The target was a bacterial GNAT family N-acetyltransferase: MAATPESIKVEPVAWLHPDAQAMRAQLSEELGARYLDRESIPNHLPREFFVDEVSVLFVAIARVQGLSIGHIALRRLGEEVELKNMYVARPLRGAGVAMRLLEAAETFAERRDVPRIILQTGDRQPEAVRFYLRMGYQRIPIYEPYQNLSYSNCFEKRFSN

The starting binder was a 120-residue nanobody: DVQLVESGGGLVQAGGSLGLSCAASGTTRGPVPAGWYRQAPGKQREMVATSILDDTLKYADSAKGRFTISRDNAKNTVYLQMNSLKPEDTAVYYCNYHILVRVARIEEYWGQGTQVTVSS

Backbone model:
């Protein structure tokens, strides 16, 4: 361990924490803009694509200068644990915030003997793809419920046994 | 209202050094990302150096090894130390601040610019 000079603070929070809700809304707006013109995306995405209070397992936020600027969640998806809703405010990207959020989520999963985390991201999020590869995630086949969303990139990271 | 004031520009001989500063007023919160950009006549504005957080610094290839960005958070001021200056460094230099104003909301501000001229 080393105490690092700390400008990024990560804290687990409730799913309904007001700051977590605000950042999920920002993420939804950003993703909506990236995919607005795609003809193959359904007008109404299946409910299974979204985290809810029943499926959520873990939420964390990242703060800089006392203000919330990053979000991550884990949810139960059948027998799997799926990473959802990774968000970092755009000007702060590339500064390690997502890595800190991911480490918190992975620590949560490892402490509960979860064998892997899976995730899905779209083809218009190449920065997310590069990030997860760099963090040791590996590509896997598209999994339910995303099999009809042919542009999906799906990944896993397995933890030591 | 947030205002950025650059200072430290001027005329300097090639091989010389110049220190720029950018002080912010109208905010008690320092920038999260801050940076220096420059624009030479007939060219587009380009990044020179940015500081996203205190320990995450990025430099243009033309600036690496010669320029240093730093911050004084107590003075809400960002600096650019320019060493080994070359005539091609001649440009108007602008500071850029991104300031957190509320949860997940960041506003961008630019200074008016300061002229740097490097004579051969």
């Amino acid at each position: 361990m080393a105490a690092t000079p700390e400008s990024i603070k990560v804290e687990p929070v409730a799913w309904l924490h007001p700051d977590a809700q605000a950042m999920r809304a920002q993420l939804s707006e950003e993703l909506g803009a990236r995919y607005l013109d795609r003809e193959s995306i359904p007008n109404h995405l299946p409910r299974e694509f979204f985290v809810d209070e029943v499926s959520v397992l873990f939420v964390a936020i990242a703060r800089v200068q006392g203000l919330s600027i990053g979000h991550i969640a884990l949810r139960r998806l059948g027998e799997e644990v799926e990473l959802k809703n990774m968000y970092v405010a755009r000007p702060l990207r590339g500064a390690g915030v997502a890595m800190r959020l991911l480490e918190a989520a992975e620590t949560f999963a490892e402490r509960r003997d979860v064998p892997r985390i899976i995730l899905q991201t779209g083809d218009r999020q190449p920065e997310a793809v590069r990030f997860y590869l760099r963090m040791g995630y590996q590509r896997i086949p598209i999994y339910e419920p995303y099999q009809n969303l042919s542009y999906s990139n799906c990944f896993e990271k397995r933890f030591s046994n | 209202d947030v205002q950025l004031v650059e200072s430290g520009g001027g005329l300097v001989q090639a091989g010389g050094s110049l220190g720029l500063s950018c002080a912010a007023s109208g905010t008690t919160r320092g920038p999260v990302p801050a940076g220096w950009y420059r624009q030479a006549p007939g060219k587009q504005r380009e990044m020179v150096a940015t500081s996203i957080l205190d320990d995450t610094l990025k430099y243009a290839d033309s600036a690496k090894g010669r320029f240093t960005i730093s911050r004084d958070n107590a003075k809400n001021t960002v600096y650019l130390q320019m060493n080994s200056l070359k005539p091609e460094d001649t440009a108007v230099y602008y500071c850029n601040y991104h300031i957190l104003v509320r949860v997940a909301r960041i506003e961008e501000y630019w200074g008016q610019g300061t002229q740097v001229t490097v004579s051969s």

Residues are numbered sequentially along each chain, not by an antibody scheme. The site centred on a nonpolar patch of the target, formed by strand residues V64, L67 and I69 and helix residues P91 and L92, with I8 and A95 alongside. The binder's CDR1 lay against target Q65, V64, P91 and L92, its CDR2 covered the side near I8 and A95, and its CDR3 ran along the strand toward helix residue D19.

Every structure and outcome here was computed, and no binding was measured. Each variant was built on and compared with the reference, meaning the best design up to that point.

## Variant 1: R102L and R105N

Replacing two CDR3 arginines, through R102L and R105N, brought a large predicted loss. Binder R102 had only grazed target L67, and R105 had no consistent partner, yet the variant could not be placed reliably on the target. Those sparse contacts did not explain the result, and neither edit could be blamed alone. The starting design remained the reference.

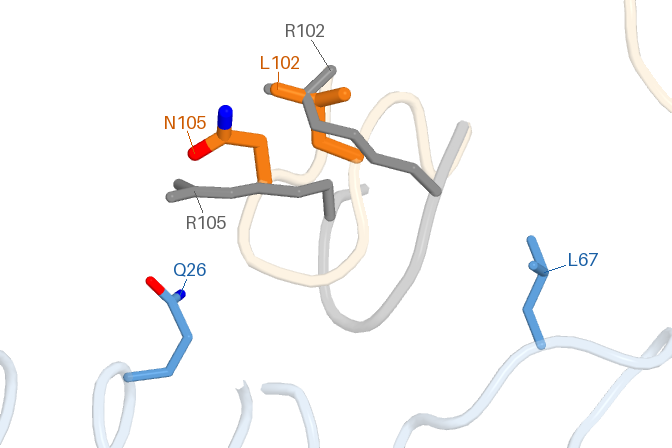
R102L and R105N near target Q26 and L67, with the variant laid onto the earlier pose, old side chains in gray, new ones in orange and target residues in blue. Throughout, dashed lines are the polar contacts of just the one model drawn; some don't hold up in repeat predictions, and the text doesn't count them.

## Variant 2: L53F

The CDR2 edit L53F left predicted binding about the same. Leucine had rested on target I8 and A95, and the larger ring also reached A3, S7 and V64, while binder P33 picked up target L92. Touching more of the target brought no clear benefit, so leucine stayed.

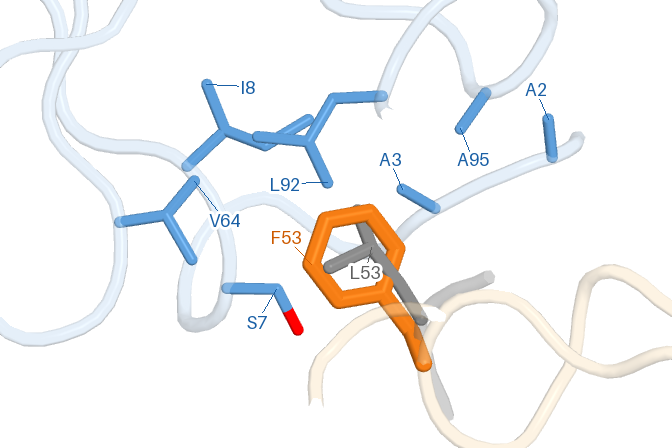
L53F with target A3, S7, I8, V64 and A95.

## Variant 3: T56V

T56V, also in CDR2, drew level with the reference by the score. Valine is shaped like threonine but has a methyl in place of the hydroxyl, and both lay against target A95. The hydroxyl seemed to matter little, and the edit was not kept.

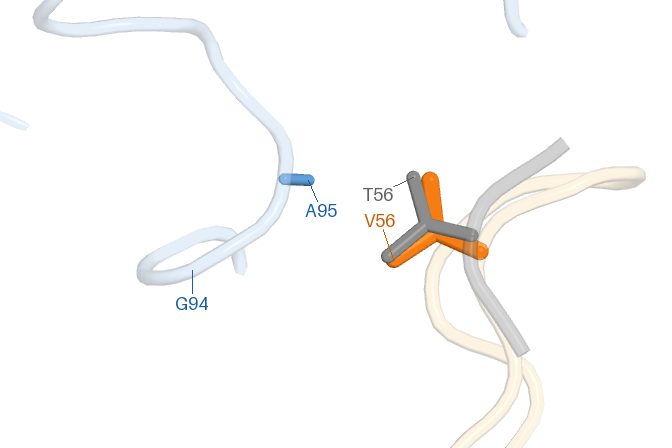
T56V beside target G94 and A95.

## Variant 4: L100F

With L100F in CDR3, the variant underperformed badly in silico. Leucine had nestled against target V64, L67 and I69, whereas phenylalanine gave no trustworthy complex. The ring is nonpolar too, so its bulk and flat shape were the likelier problem. Leucine was retained.

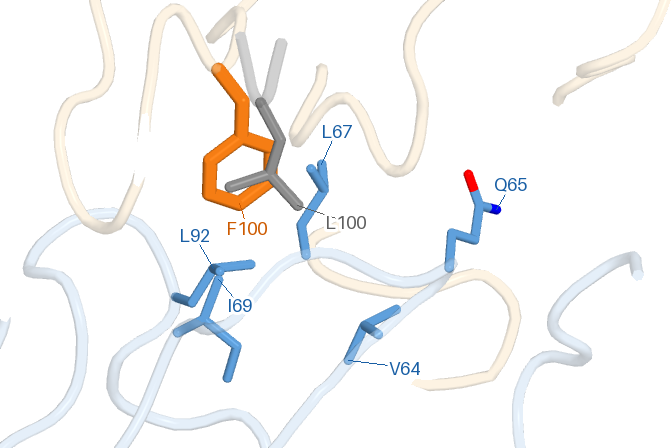
L100F near target V64, L67 and I69.

## Variant 5: L100E

Predicted binding was far weaker with L100E. The binder again lacked a dependable pose, so no new contacts could be read. A carboxylate among target V64, L67 and I69 would probably shed water without finding a compensating charge. The reference was unchanged.

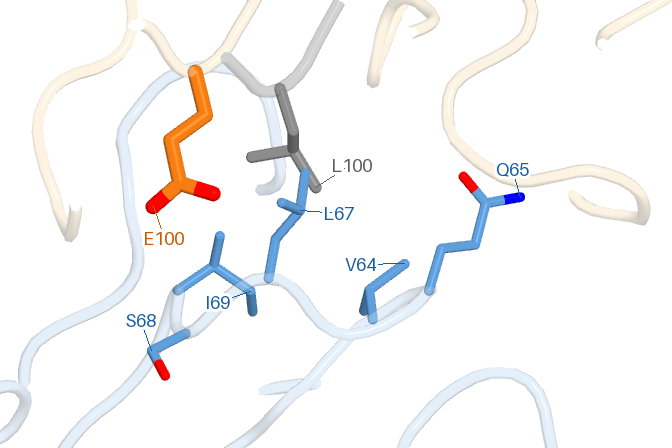
L100E near target V64, L67 and I69.

## Variant 6: V32T and A104I

V32T in CDR1, paired with A104I in CDR3, came out far behind in the prediction. Binder V32 had touched target V64 and L92, and A104 had shared a backbone hydrogen bond with target S68. The variant's placement was uncertain. A hydroxyl on the nonpolar patch or a branched side chain beside that bond could have been responsible, and both edits were dropped.

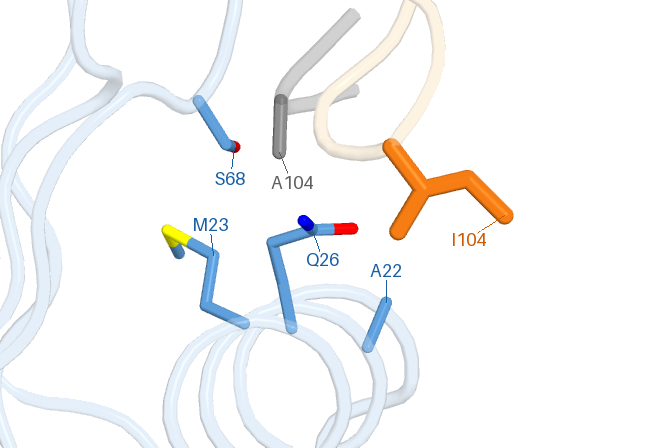
A104I near target A22, M23, Q26 and S68.

## Variant 7: V103L

The CDR3 edit V103L was inferior by the score. Valine had leaned on target D19, and leucine kept that contact while extending to A22 on the same helix. The contacts did not account for the loss, although valine's compact shape may have suited the loop better. Valine stayed.

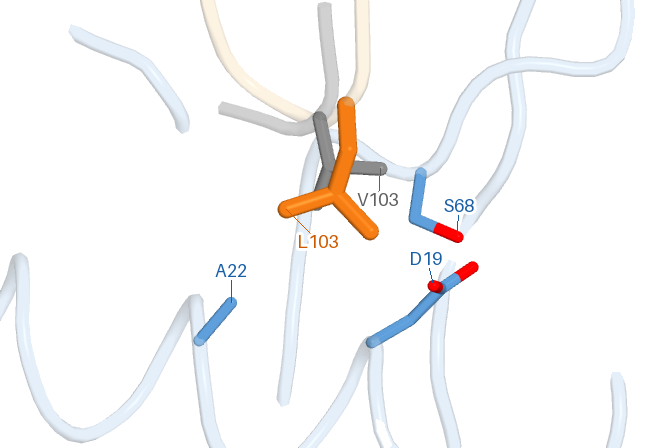
V103L with target D19, A22 and S68.

## Variant 8: P33K and H98L

Together, P33K in CDR1 and H98L in CDR3 outperformed the reference in silico. Both positions faced target P91, which leucine still covered but lysine only brushed. Binder L53 traded target A95 for V64, while binder V32 and L100 both lost target V64. This reshuffling offered no clear explanation and did not show which edit helped. The variant became the reference.

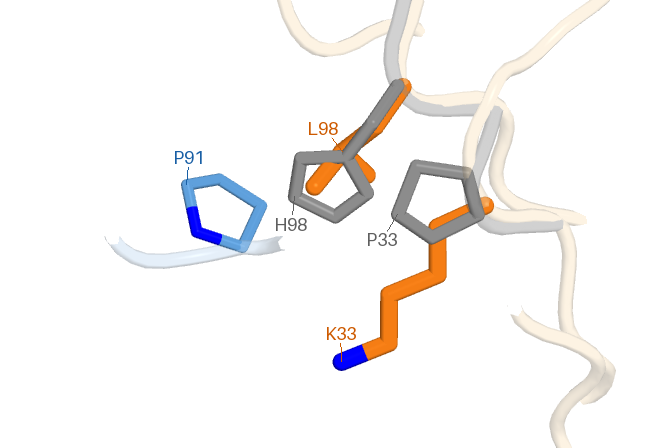
P33K and H98L around target P91.

## Variant 9: L98H

Restoring histidine with L98H gave a further predicted gain. Position 98 stayed against target P91, and binder K33 now settled onto that proline too, perhaps through the nonpolar stem of its side chain. This variant differed from the start only by P33K, so the lysine was beneficial without H98L. It became the reference, carrying K33 and H98.

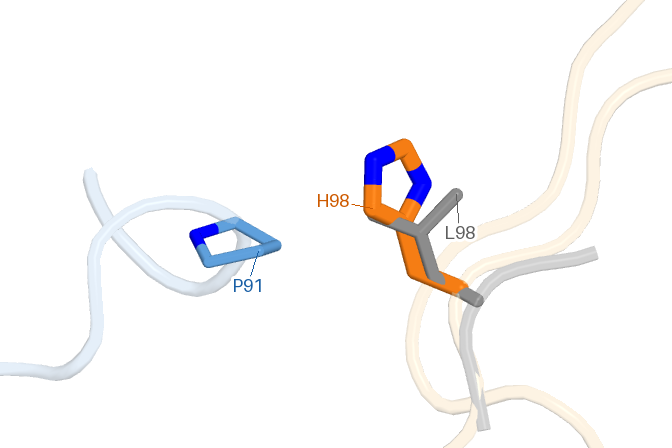
L98H beside target P91.

## Variant 10: G30A and A104L

Combining G30A in CDR1 with A104L in CDR3 made little difference in the prediction. Binder position 30 kept its backbone hydrogen bond to target Q65. L104 reached target A22 and M23 but no longer showed the backbone bond with S68. Binder R29 also lost its hold on target Q65, and binder I106 lost target L92. Gains and losses may have cancelled, and neither edit was kept.

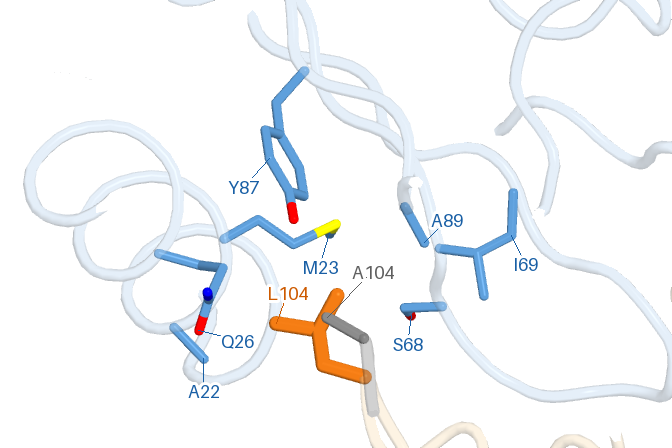
A104L among target A22, M23, Q26 and S68.

## Variant 11: K58E

The charge reversal K58E in CDR2 was neutral by the score. Lysine had only skimmed target G94, and glutamate found no lasting partner. Charge appeared unimportant at this peripheral position, and the reference stood.

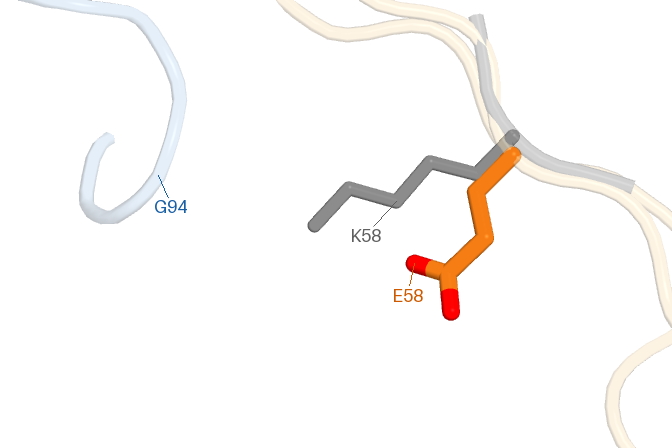
K58E near target G94.

## Variant 12: R29Y and A104K

R29Y in CDR1 and A104K in CDR3 produced a large predicted loss. Binder R29 had lain along target Q65 and L67 and hydrogen-bonded to the Q65 backbone, while A104 had bonded to target S68. No convincing complex emerged. Since leucine had been tolerated at 104, size alone there seemed an unlikely cause, leaving the added charge or the missing arginine as suspects. Both edits were discarded.

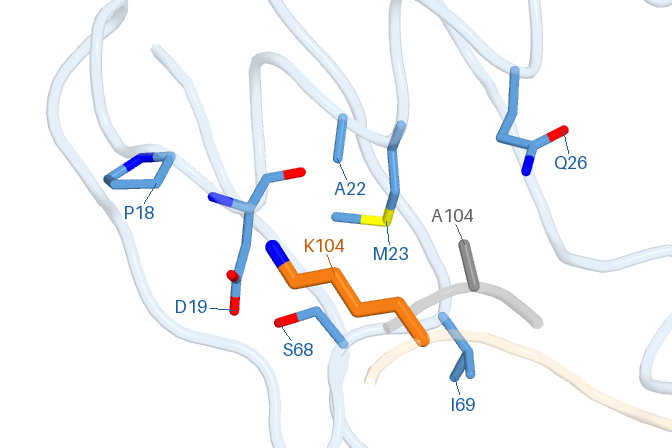
A104K near target A22, M23, Q26 and S68, with the variant laid onto the earlier pose.

## Variant 13: D54I

With D54I in CDR2, predicted binding was essentially unchanged. Aspartate had hydrogen-bonded to the backbone of target E6, and isoleucine rested against that residue instead. The bond appeared replaceable, but the exchange offered no advantage and was not adopted.

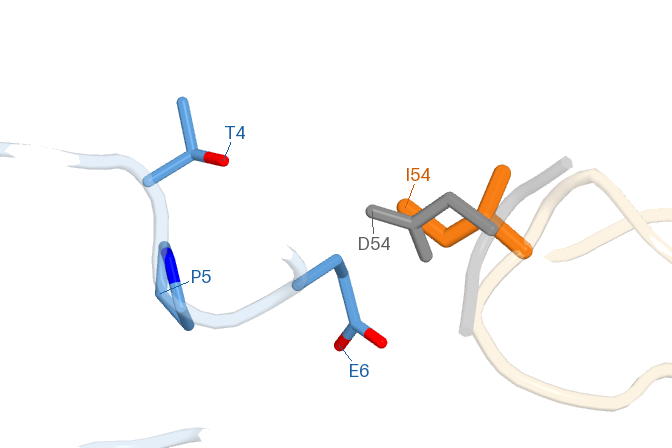
D54I beside target T4, P5 and E6.

## Variant 14: L100F

L100F, now on the reference containing K33, was far inferior by the score. Like leucine, the ring touched target L67 and I69, but its neighbours rearranged. Binder V103 moved from target D19 to L67, binder A104 gained a backbone hydrogen bond to target Q26, and binder R29 lost both its packing and its bond with target Q65. The ring apparently fitted only by disturbing the surrounding loops, and leucine stayed.

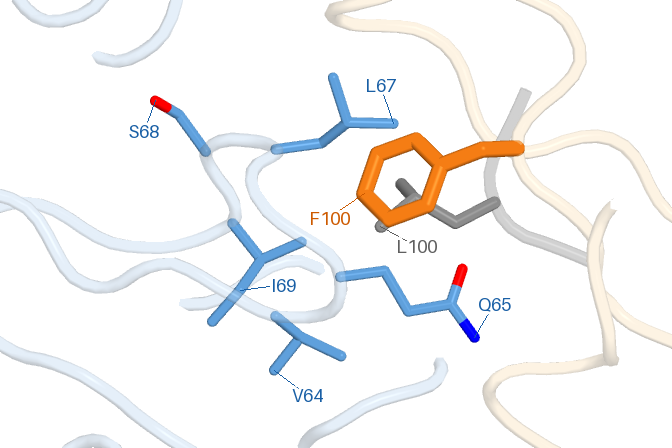
L100F with target V64, Q65, L67 and I69.

## Variant 15: L53W and D54E

The adjacent CDR2 edits L53W and D54E fell far behind in the prediction. Tryptophan kept leucine's contacts with target I8, V64 and L92 and added A3, T4, P5 and A95, while binder A104 gained target M23. Glutamate lost the bond to the target E6 backbone. D54I had given up that bond harmlessly, so crowding by tryptophan or a poorly placed charge seemed more plausible causes. Neither edit was isolated or kept.

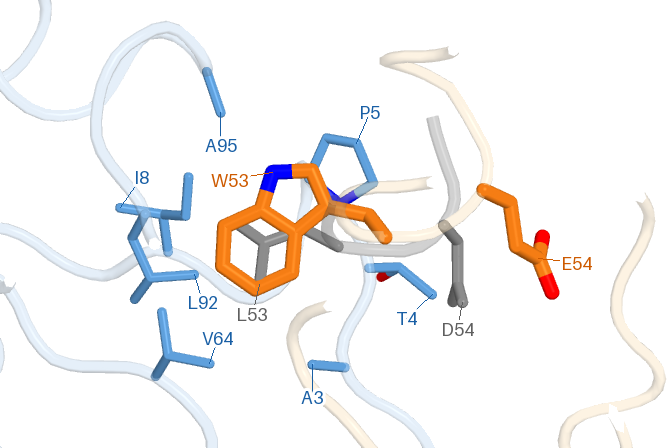
L53W and D54E with target A3, T4, P5, I8, V64 and L92.

## Variant 16: I106Y

Predicted binding was stronger with I106Y in CDR3. Isoleucine had touched target P91 and L92, whereas tyrosine lay against R90 and P91. An aromatic face pairs well with both a proline ring and an arginine side chain, which may explain the gain. Binder V32 also gained target P91, and binder A104 gained target M23. This variant became the reference.

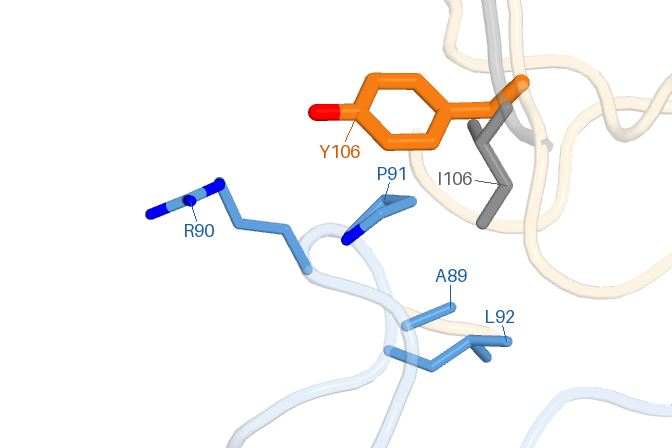
I106Y with target A89, R90, P91 and L92.

## Variant 17: R102F

R102F in CDR3 performed on a par with the reference in silico. Like arginine, phenylalanine made only glancing contact with target L67, while binder V103 gained target M23. A positive charge thus seemed dispensable at 102, hinting that the loss in variant 1 came from R105N or from leucine specifically. The edit was not carried forward.

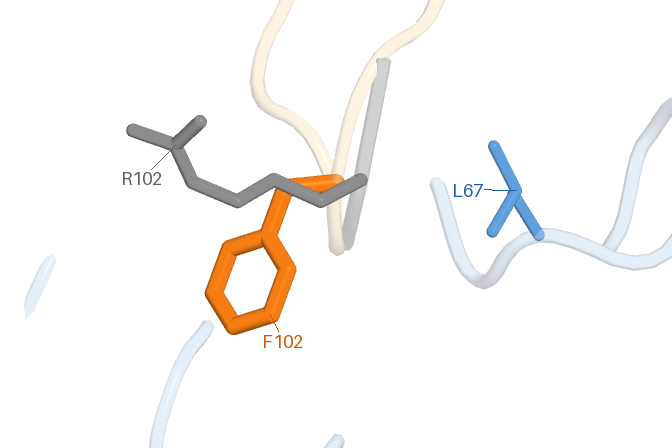
R102F near target L67.

## Variant 18: G30F and L53F

G30F in CDR1 with L53F in CDR2 underperformed by a wide margin in silico. F30 kept the backbone bond to target Q65 and added packing against E6 and Q65, while F53 added target A95 and V97. Binder V103 gained target M23, and binder R105 formed a salt bridge with target E29. However, binder R29, V32 and Y106 lost packing against target Q65, P91 and R90, respectively. L53F alone had been neutral on the starting design, so suspicion fell on G30F or the two rings together. The reference was retained.

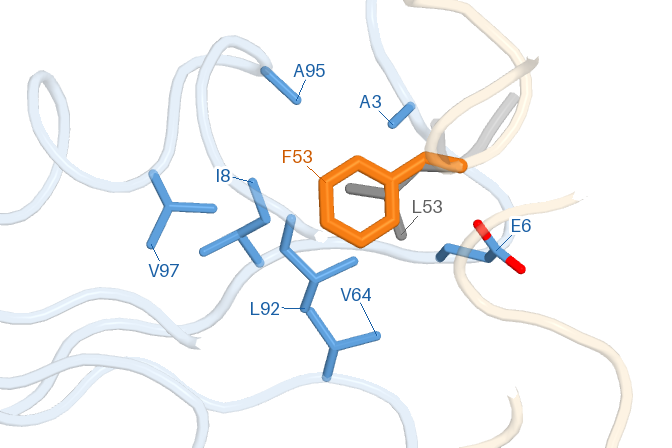
L53F among target E6, I8, V64, L92, A95 and V97.

## The final design

The best design overall was variant 16: DVQLVESGGGLVQAGGSLGLSCAASGTTRGPVKAGWYRQAPGKQREMVATSILDDTLKYADSAKGRFTISRDNAKNTVYLQMNSLKPEDTAVYYCNYHILVRVARYEEYWGQGTQVTVSS

It carried P33K and I106Y, came out far ahead of the start in the prediction, and had a confidently modelled interface. That model also showed framework residue R71 in a salt bridge with target E6, and binder R105 against target Q26.

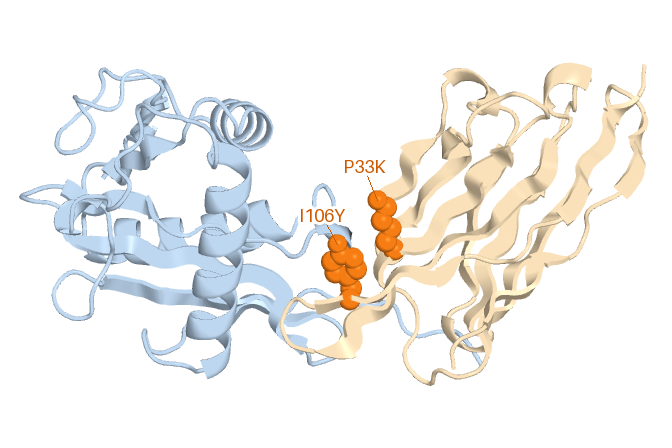
The final complex, with the target in pale blue, the binder in pale orange and the side chains that differ from the start as orange spheres.

## What this target wants

The predictions favored close coverage of target P91 and its helix neighbours, with lysine at binder position 33, histidine over leucine at 98 and tyrosine at 106. Nonpolar binder residues V32, I52 and L53 covered target L92. Against target L67 and I69, binder position 100 was best as leucine, with both a ring and a negative charge strongly disfavored. Valine was preferred to leucine at binder position 103.

The best model also kept binder R29 along target Q65, and backbone hydrogen bonds from binder G30 to target Q65 and from binder A104 to target S68, though none was tested by a single edit. Binder positions 54, 56, 58 and 102 each tolerated a substitution without benefit. Above all, the predictions discouraged adding bulk merely to touch more of the target: larger side chains at binder positions 30, 53, 103 and 104 extended the contacts, but none of those variants came out ahead.